Target, an acyl-CoA thioesterase from Actinomycetota: MDGYRLVRAQEVEFRDLDGLGHVNNAVYLNYLENAKVEYFREVVGAGSLETLGIVADVKIAFRSPAFFGEILAIGIRVGEVGTKSLRFDFEVRGPDERLIAEGSSVHVAFDYETREPVAVPGEWRRRIEAYEAESLATT

Starting minibinder, 71 residues: GPLLPPDEPDLDADGIAIVLAEEDGELWLVVHLRVNGRPRYIYVEVDPDDYETEYDQMLEYAERMHERYAR

In silico complex, binder last:
Amino acid sequence: MDGYRLVRAQEVEFRDLDGLGHVNNAVYLNYLENAKVEYFREVVGAGSLETLGIVADVKIAFRSPAFFGEILAIGIRVGEVGTKSLRFDFEVRGPDERLIAEGSSVHVAFDYETREPVAVPGEWRRRIEAYEAESLATT
Amino acid sequence: GPLLPPDEPDLDADGIAIVLAEEDGELWLVVHLRVNGRPRYIYVEVDPDDYETEYDQMLEYAERMHERYAR
């Protein structure tokens, strides 16, 4: 999957389907949540999840349906590190590489004790930027 | 831009609103909801001929998020 260093495999389960046998489009938001958790753990470290807790916005376009039993490829990356936020870019593709969904989401760094947005820690910015720079080198 | 209005729309009793918006010739459903007291926005690019399925599925999602995080 071009442009994505982290790619998560997701099997479509029966409970994911709508009444027409297609994956319910809102379910992709749950798949993306899992992919973001995996990204944080791999790139930033497990402890980081406790201080980045809030998805602010999601933009998503659904391009084609997915069906029961398919194993989807979910590519996720950070496309921009803001002062208090991260923009994830993502694609979802079927086993035949057809584009199922694509978009971006903004995740706001957040201090749960003060209940306020906070700056993205400099160490997280450095790790994310290094990780994504290696992706560009290996494409 | 028009995808993120300057003022919050009128939310229903559950803190959810779904509005249709246009930007650069593309049609979007904009789902407004509150999670942990904070506004959140989901922007879904839609086909003008088929947006009702997206609306229903996003409303269902927003209702689940409200139940999960509301008192």

The site combines a strand of the target, Ile54 to Phe62, with a helical patch formed by Asn25, Ala26, Leu29 and Asn30. Loop residues Asp18, Asn24, Arg63, Phe110 and Arg115 lie around them. The binder's third strand runs along the target strand, with Tyr41, Tyr43 and Glu45 making backbone hydrogen bonds to it. The binder's helix presents Glu54, Gln57, Met58 and Tyr61 to the helical patch and its surroundings. All structures and effects on binding described here are computed, not measured. Mutations are always in the binder, and each variant is made from, and compared with, the best design so far.

Met58Glu is expected to be a much weaker binder than the starting design. The methionine rests against the target's Asn25 and Ala26, whereas the glutamate variant cannot be placed on the target with confidence. A likely reason is that a carboxylate pressed into this patch gives up its surrounding water without finding a positive partner.

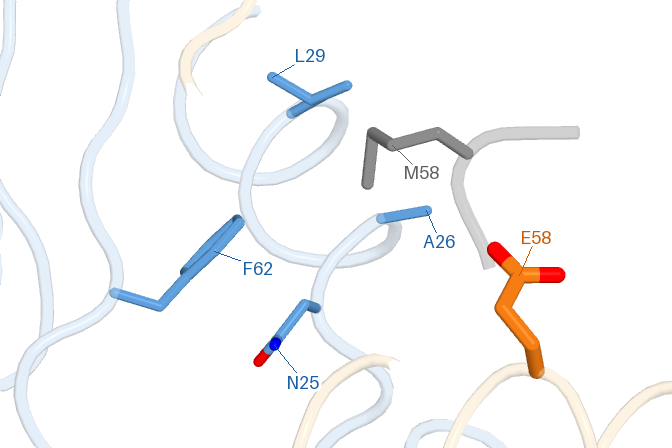
Met58Glu laid onto the earlier design's pose, with the old side chain in gray, the new one in orange and target residues Asn25, Ala26, Leu29 and Phe62 in blue. Throughout, dashed lines are the polar contacts of just the one model drawn; some don't hold up in repeat predictions, and the text doesn't count them.

With Tyr41Leu, predicted binding is essentially unchanged. The tyrosine makes backbone hydrogen bonds to the target's Ala56 and Val58 and leans on its Asp57. Leucine keeps the Val58 bond and uses its backbone to reach Asp57, while the Ala56 bond drops out. The aromatic ring seems to add little, and the starting design stays in place.

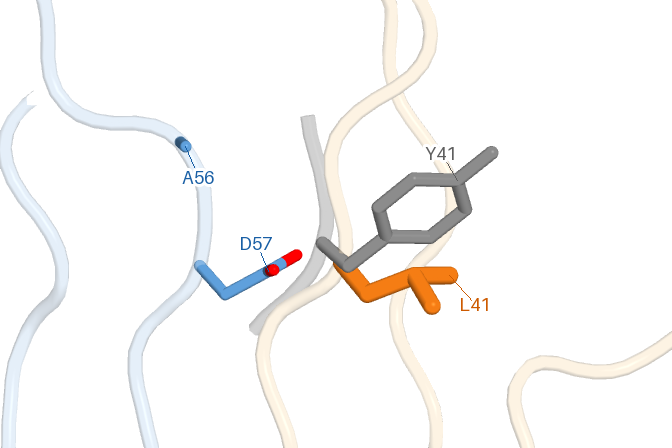
Tyr41Leu beside the target's Ala56 and Asp57.

Glu54Asn is expected to be a much stronger binder and becomes the best design so far. Glutamate hydrogen-bonds to the target's Asn25 and lies against its Phe62. Asparagine keeps the hydrogen bond but no longer rests on the ring, and the binder's Met58 now also reaches the target's Leu29. The shorter, neutral amide probably helps by satisfying Asn25 without holding a charge against an aromatic surface.

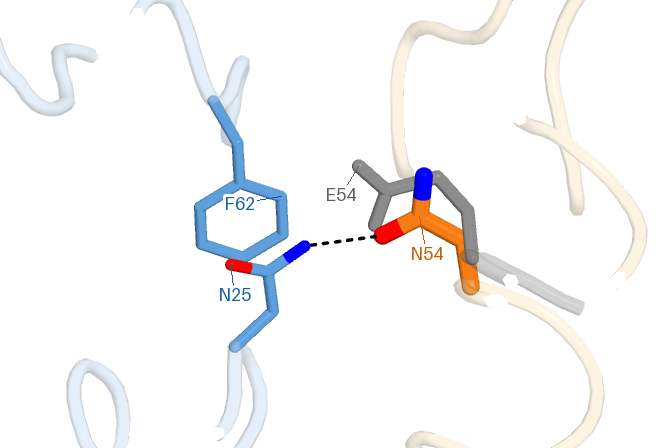
Glu54Asn with Asn25 and Phe62 of the target.

The variant Pro39Val/Tyr61Leu/Arg64Lys is expected to bind far more weakly, and it yields no reliable pose. Of the original residues, Tyr61 has the clearest role, covering the target's Ala26 and Leu29. Arg64 only grazes that alanine, and Pro39 has no lasting contact. Losing the broad tyrosine ring is a plausible cause, but so is losing the proline's constraint on the backbone, and the mutations cannot be separated here. None is kept.

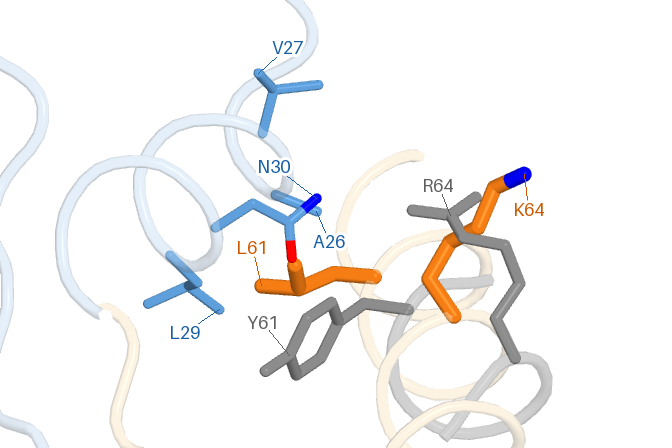
Tyr61Leu and Arg64Lys laid onto the earlier design's pose, near the target's Ala26, Val27, Leu29 and Asn30.

Arg40Leu/Glu45Gln is expected to bind about as well as the best design so far, and is not carried forward. Arg40 sits against the target's Val55, and leucine extends that contact to Ala56 and Asp57. Gln45 retains the glutamate's backbone bond to the target's Ile60 and its contact with Ala61, but the salt bridge to Arg63 becomes a neutral hydrogen bond. Either both changes matter little or they offset each other.

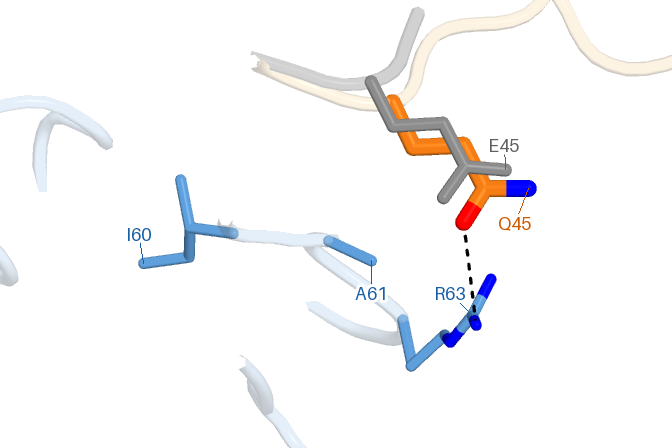
Glu45Gln next to the target's Ile60, Ala61 and Arg63.

A stronger binder is expected from Glu26Arg/Tyr43His, and both mutations are carried forward. Tyr43 lies over the target's Asp57 and Lys59 while its backbone pairs with Val58 and Ile60. Histidine preserves the pairing and the Lys59 contact, and it forms a hydrogen bond to Asp57, a natural partner for an imidazole NH. Position 26 goes from having no steady contact to placing a positive charge near the target's Arg63, which would ordinarily be unfavorable. The histidine is therefore the easier explanation, though neither mutation is tested alone.

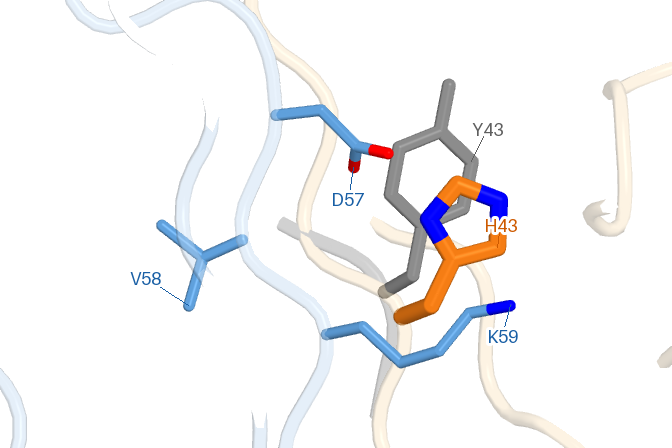
Tyr43His against Asp57, Val58 and Lys59 of the target.

Arg38Phe/Val44Phe/Glu60Asp is expected to be a far weaker binder and is set aside. Arg38 lies on the target's Phe110 and hydrogen-bonds to the backbone of its Arg115. Phenylalanine trades that bond for packing against the target's Ile54, Phe110 and Arg115. Asp60 loses the glutamate's faint contact with the target's Asn24.

Val44 touches the target's Phe62, and the larger Phe44 spreads onto Leu29 and Ile60 as well. The binder's Ile42 also reaches Leu29, but its Met58 loses both Leu29 and Phe62, which it contacts in the best design so far. This suggests that the ring at position 44 takes space the methionine needs.

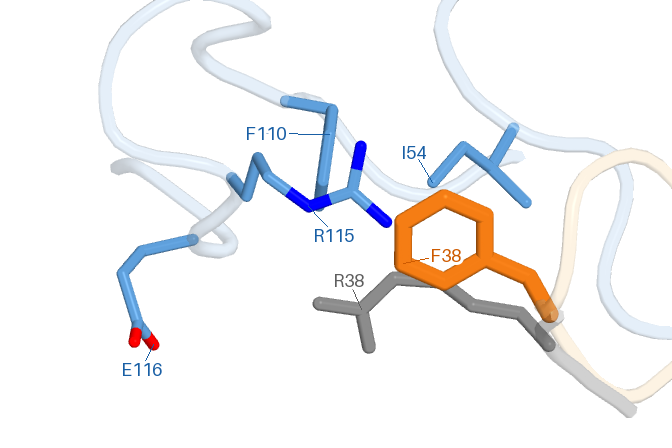
Arg38Phe among the target's Ile54, Phe110, Arg115 and Glu116.

Val44Phe on its own is also expected to be a much weaker binder. Where valine fits against the target's Phe62, phenylalanine leaves the complex without a dependable pose. This mutation is thus enough to account for the previous result. The space between the binder's strand and helix and the target surface appears too tight for an aromatic ring, however well it matches the hydrophobic surroundings.

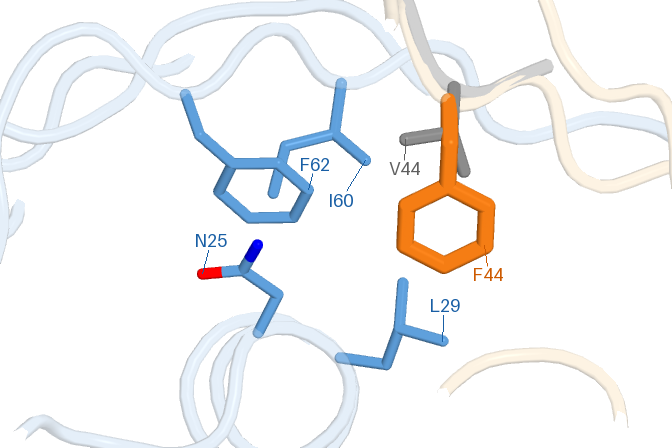
Val44Phe with the target's Asn25, Leu29, Ile60 and Phe62.

For Pro39Val/Asp50Leu, the prediction is a much weaker binder. Pro39 brushes the target's Ala56, and valine makes no lasting contact. Asp50 is clear of the target, and leucine only skims its Leu20. Larger changes occur elsewhere: the binder's Arg38 loses its hold on the target's Phe110 and Arg115, and Met58 leaves the target's Asn25, although Val44 gains the target's Ile60. The proline may set the backbone so that neighboring residue 38 reaches its partners. That would fit both variants containing Pro39Val, but neither isolates it, and both original residues stay.

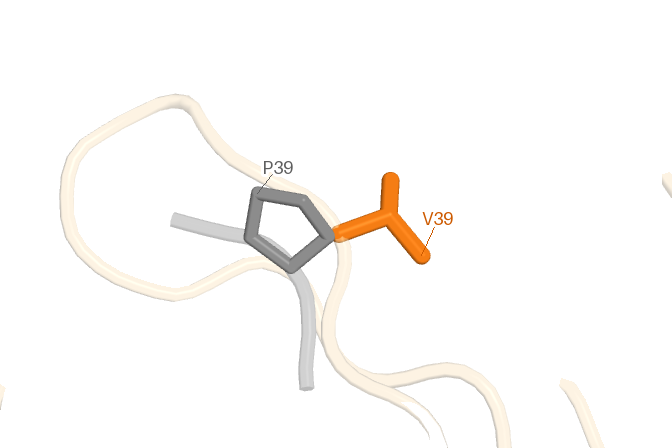
Pro39Val, with no target residue close enough to be drawn.

Val19Thr/Arg38Phe/Glu60Asp is expected to be a stronger binder, making it the best design so far. Phe38 again replaces the arginine's Phe110 contact and hydrogen bond with packing on the target's Ile54, Phe110 and Arg115. An aromatic ring suits this corner, where it can meet aliphatic carbon, another ring and an arginine side chain. Position 19 has no steady target contact before or after, and Asp60 gives up a marginal one with the target's Asn24. Phe38 is the likeliest contributor, although the gain belongs to the set. The result also supports Val44Phe as the liability in the earlier triple variant.

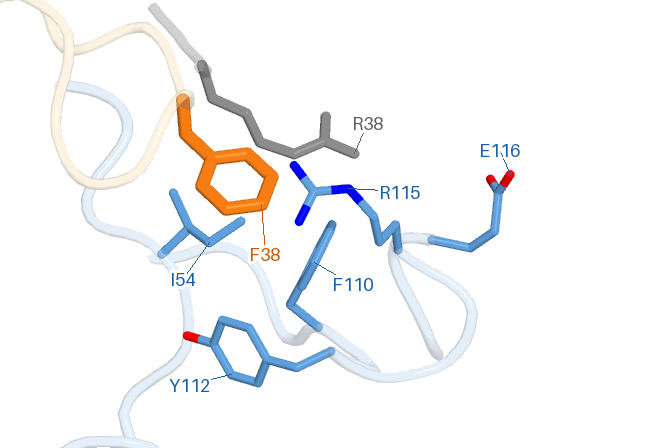
Arg38Phe surrounded by the target's Ile54, Phe110, Tyr112, Arg115 and Glu116.

Met58Arg is expected to make a far weaker binder. The methionine now nests among the target's Asn25, Ala26, Leu29 and Phe62, while arginine holds none of them and the pose shifts. The binder's Asn54 loses its hydrogen bond to Asn25, and its Arg40 slides from the target's Val55 to Ile54. New contacts, from binder Glu23 to target Lys59 and from binder Tyr61 to target Asn25, evidently do not compensate. Taken with Met58Glu, this suggests that the patch rejects a charge of either sign.

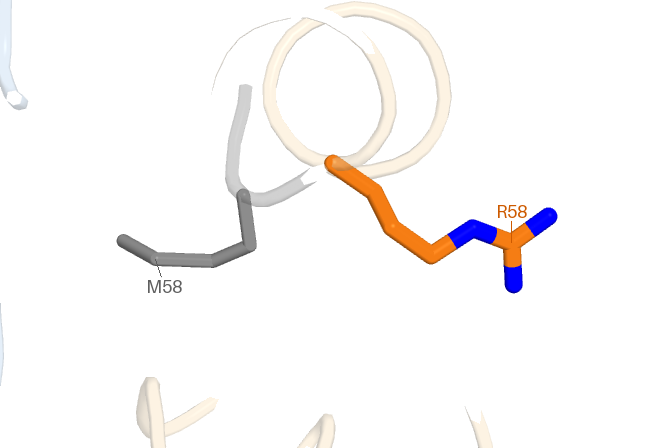
Met58Arg, with the old binder laid onto the new pose and no target residue near enough to be drawn.

Val44Ala is expected to be a weaker binder. Valine sits against the target's Phe62, but alanine makes only glancing contact with that ring and with Ile60. Removing the methyl groups probably leaves a gap, and alanine is also a poorer strand former. Since phenylalanine seems too large, valine looks close to the size this space accepts, and it is retained.

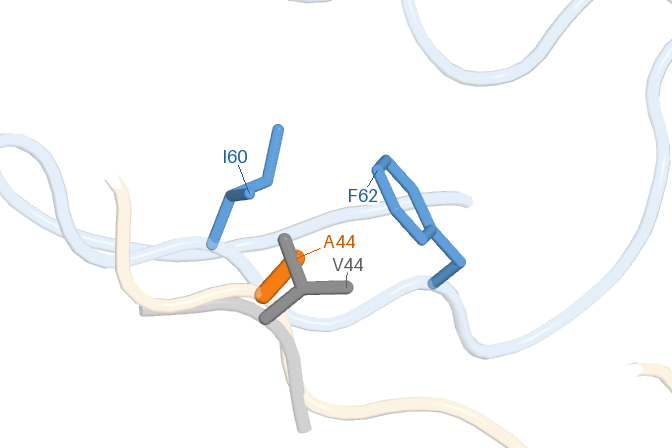
Val44Ala facing the target's Ile60 and Phe62.

Leu3Val makes no appreciable difference to expected binding. This loop residue exchanges a fleeting contact with the target's Lys59 for an equally light one with its Asp57. The position appears peripheral, and leucine stays.

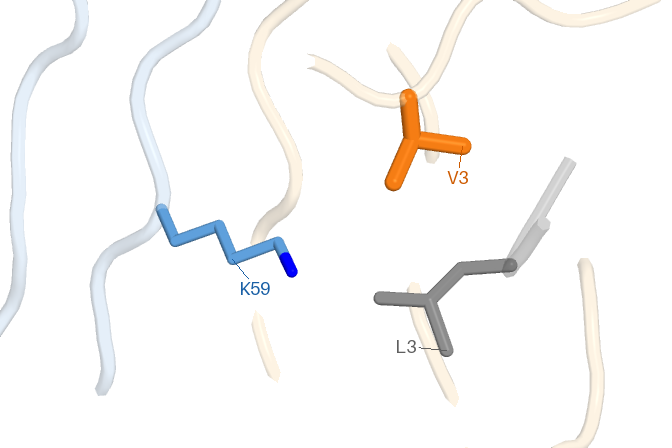
Leu3Val near the target's Lys59, with the old binder laid onto the new pose.

Asn36Gln/Arg40Ile/Met58Leu is expected to be a weaker binder and is not adopted. Gln36 hydrogen-bonds to and rests on the target's Arg115, where asparagine had no stable contact. Ile40 still touches the target's Val55 but lacks the arginine's hydrogen bond to its backbone. Leu58 keeps only Ala26 from the patch that methionine covers.

The pose shifts, bringing the binder's Trp28 onto the target's Ala61 and giving its Glu45 hydrogen bonds to the target's Asn25 and Phe62. Meanwhile, the binder's His43, Asn54 and Gln57 lose their bonds to the target's Asp57, Asn25 and Asp18, respectively. Branched leucine may be unable to follow the contour that flexible methionine fills, though the other mutations could share responsibility.

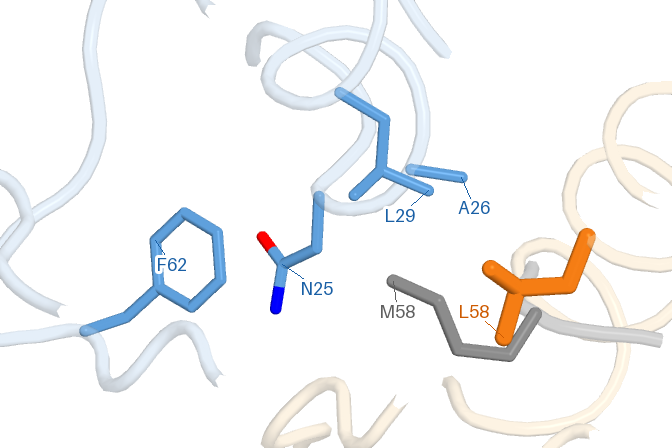
Met58Leu with the target's Asn25, Ala26, Leu29 and Phe62.

Tyr41Thr is expected to be neither a stronger nor a weaker binder. Threonine keeps the backbone bonds to the target's Ala56 and Val58 and adds a hydrogen bond to its Asp57, while the binder's Phe38 picks up the target's Tyr112. The added bond may be worth little because it competes with water. Tyrosine is retained.

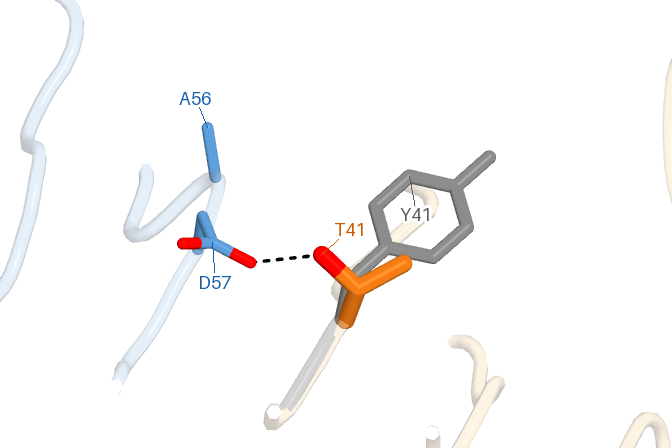
Tyr41Thr alongside the target's Ala56 and Asp57.

Tyr41Ser likewise leaves expected binding about where it was and is not taken up. Serine maintains the same backbone pairing and hydrogen-bonds to the target's Asp57, and the binder's Phe38 again reaches the target's Tyr112. With tyrosine, leucine, threonine and serine all faring alike, position 41 appears to contribute mainly through its backbone.

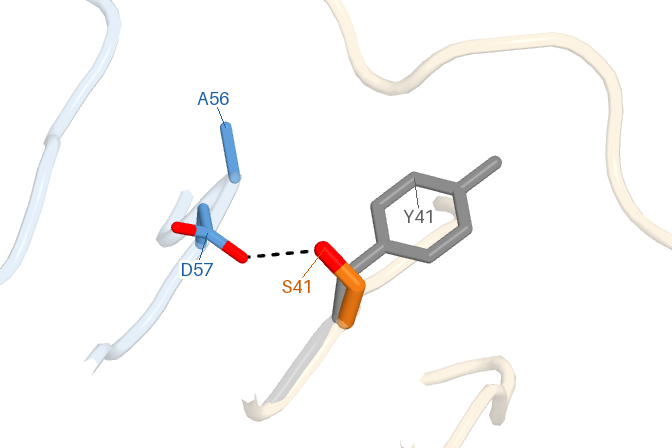
Tyr41Ser alongside the target's Ala56 and Asp57.

The best design overall carries Val19Thr/Glu26Arg/Arg38Phe/Tyr43His/Glu54Asn/Glu60Asp. It is expected to be a much stronger binder than the starting design, and its interface is modelled with confidence.

Final sequence: GPLLPPDEPDLDADGIAITLAEEDGRLWLVVHLRVNGFPRYIHVEVDPDDYETNYDQMLDYAERMHERYAR

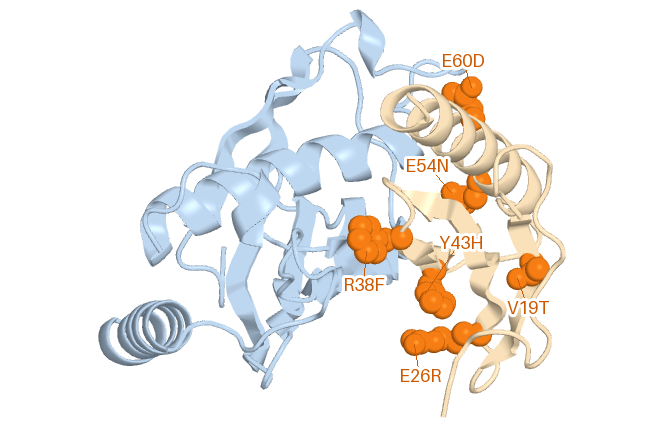
The whole final complex, with the target in pale blue, the binder in pale orange and the side chains that differ from the start as orange spheres.

For this target, the predictions favor a binder strand that pairs, through positions 41, 43 and 45, with the backbone of the target's Ala56, Val58 and Ile60. Next to it, they favor closely fitted hydrophobic side chains: valine at 44 against the target's Phe62, and methionine at 58 across its Asn25, Ala26, Leu29 and Phe62. A short, neutral amide at 54, bonded to the target's Asn25, gives the clearest predicted gain from a single mutation.

Phenylalanine at 38, against the target's Ile54, Phe110 and Arg115, and histidine at 43, bonded to its Asp57, also appear in improved designs, though only alongside other mutations. The binder's Ile42, Gln57 and Tyr61 complete the interface, meeting the target's Val58, its Asp18 to Asn25 region, and its Ala26 and Leu29, respectively. Position 41 accepts varied side chains, and position 3 tolerates a conservative swap. The predictions argue against a charge at 58 and against either an aromatic ring or an alanine at 44. Less directly, they caution against leucine at 58 and against replacing Pro39 or Tyr61.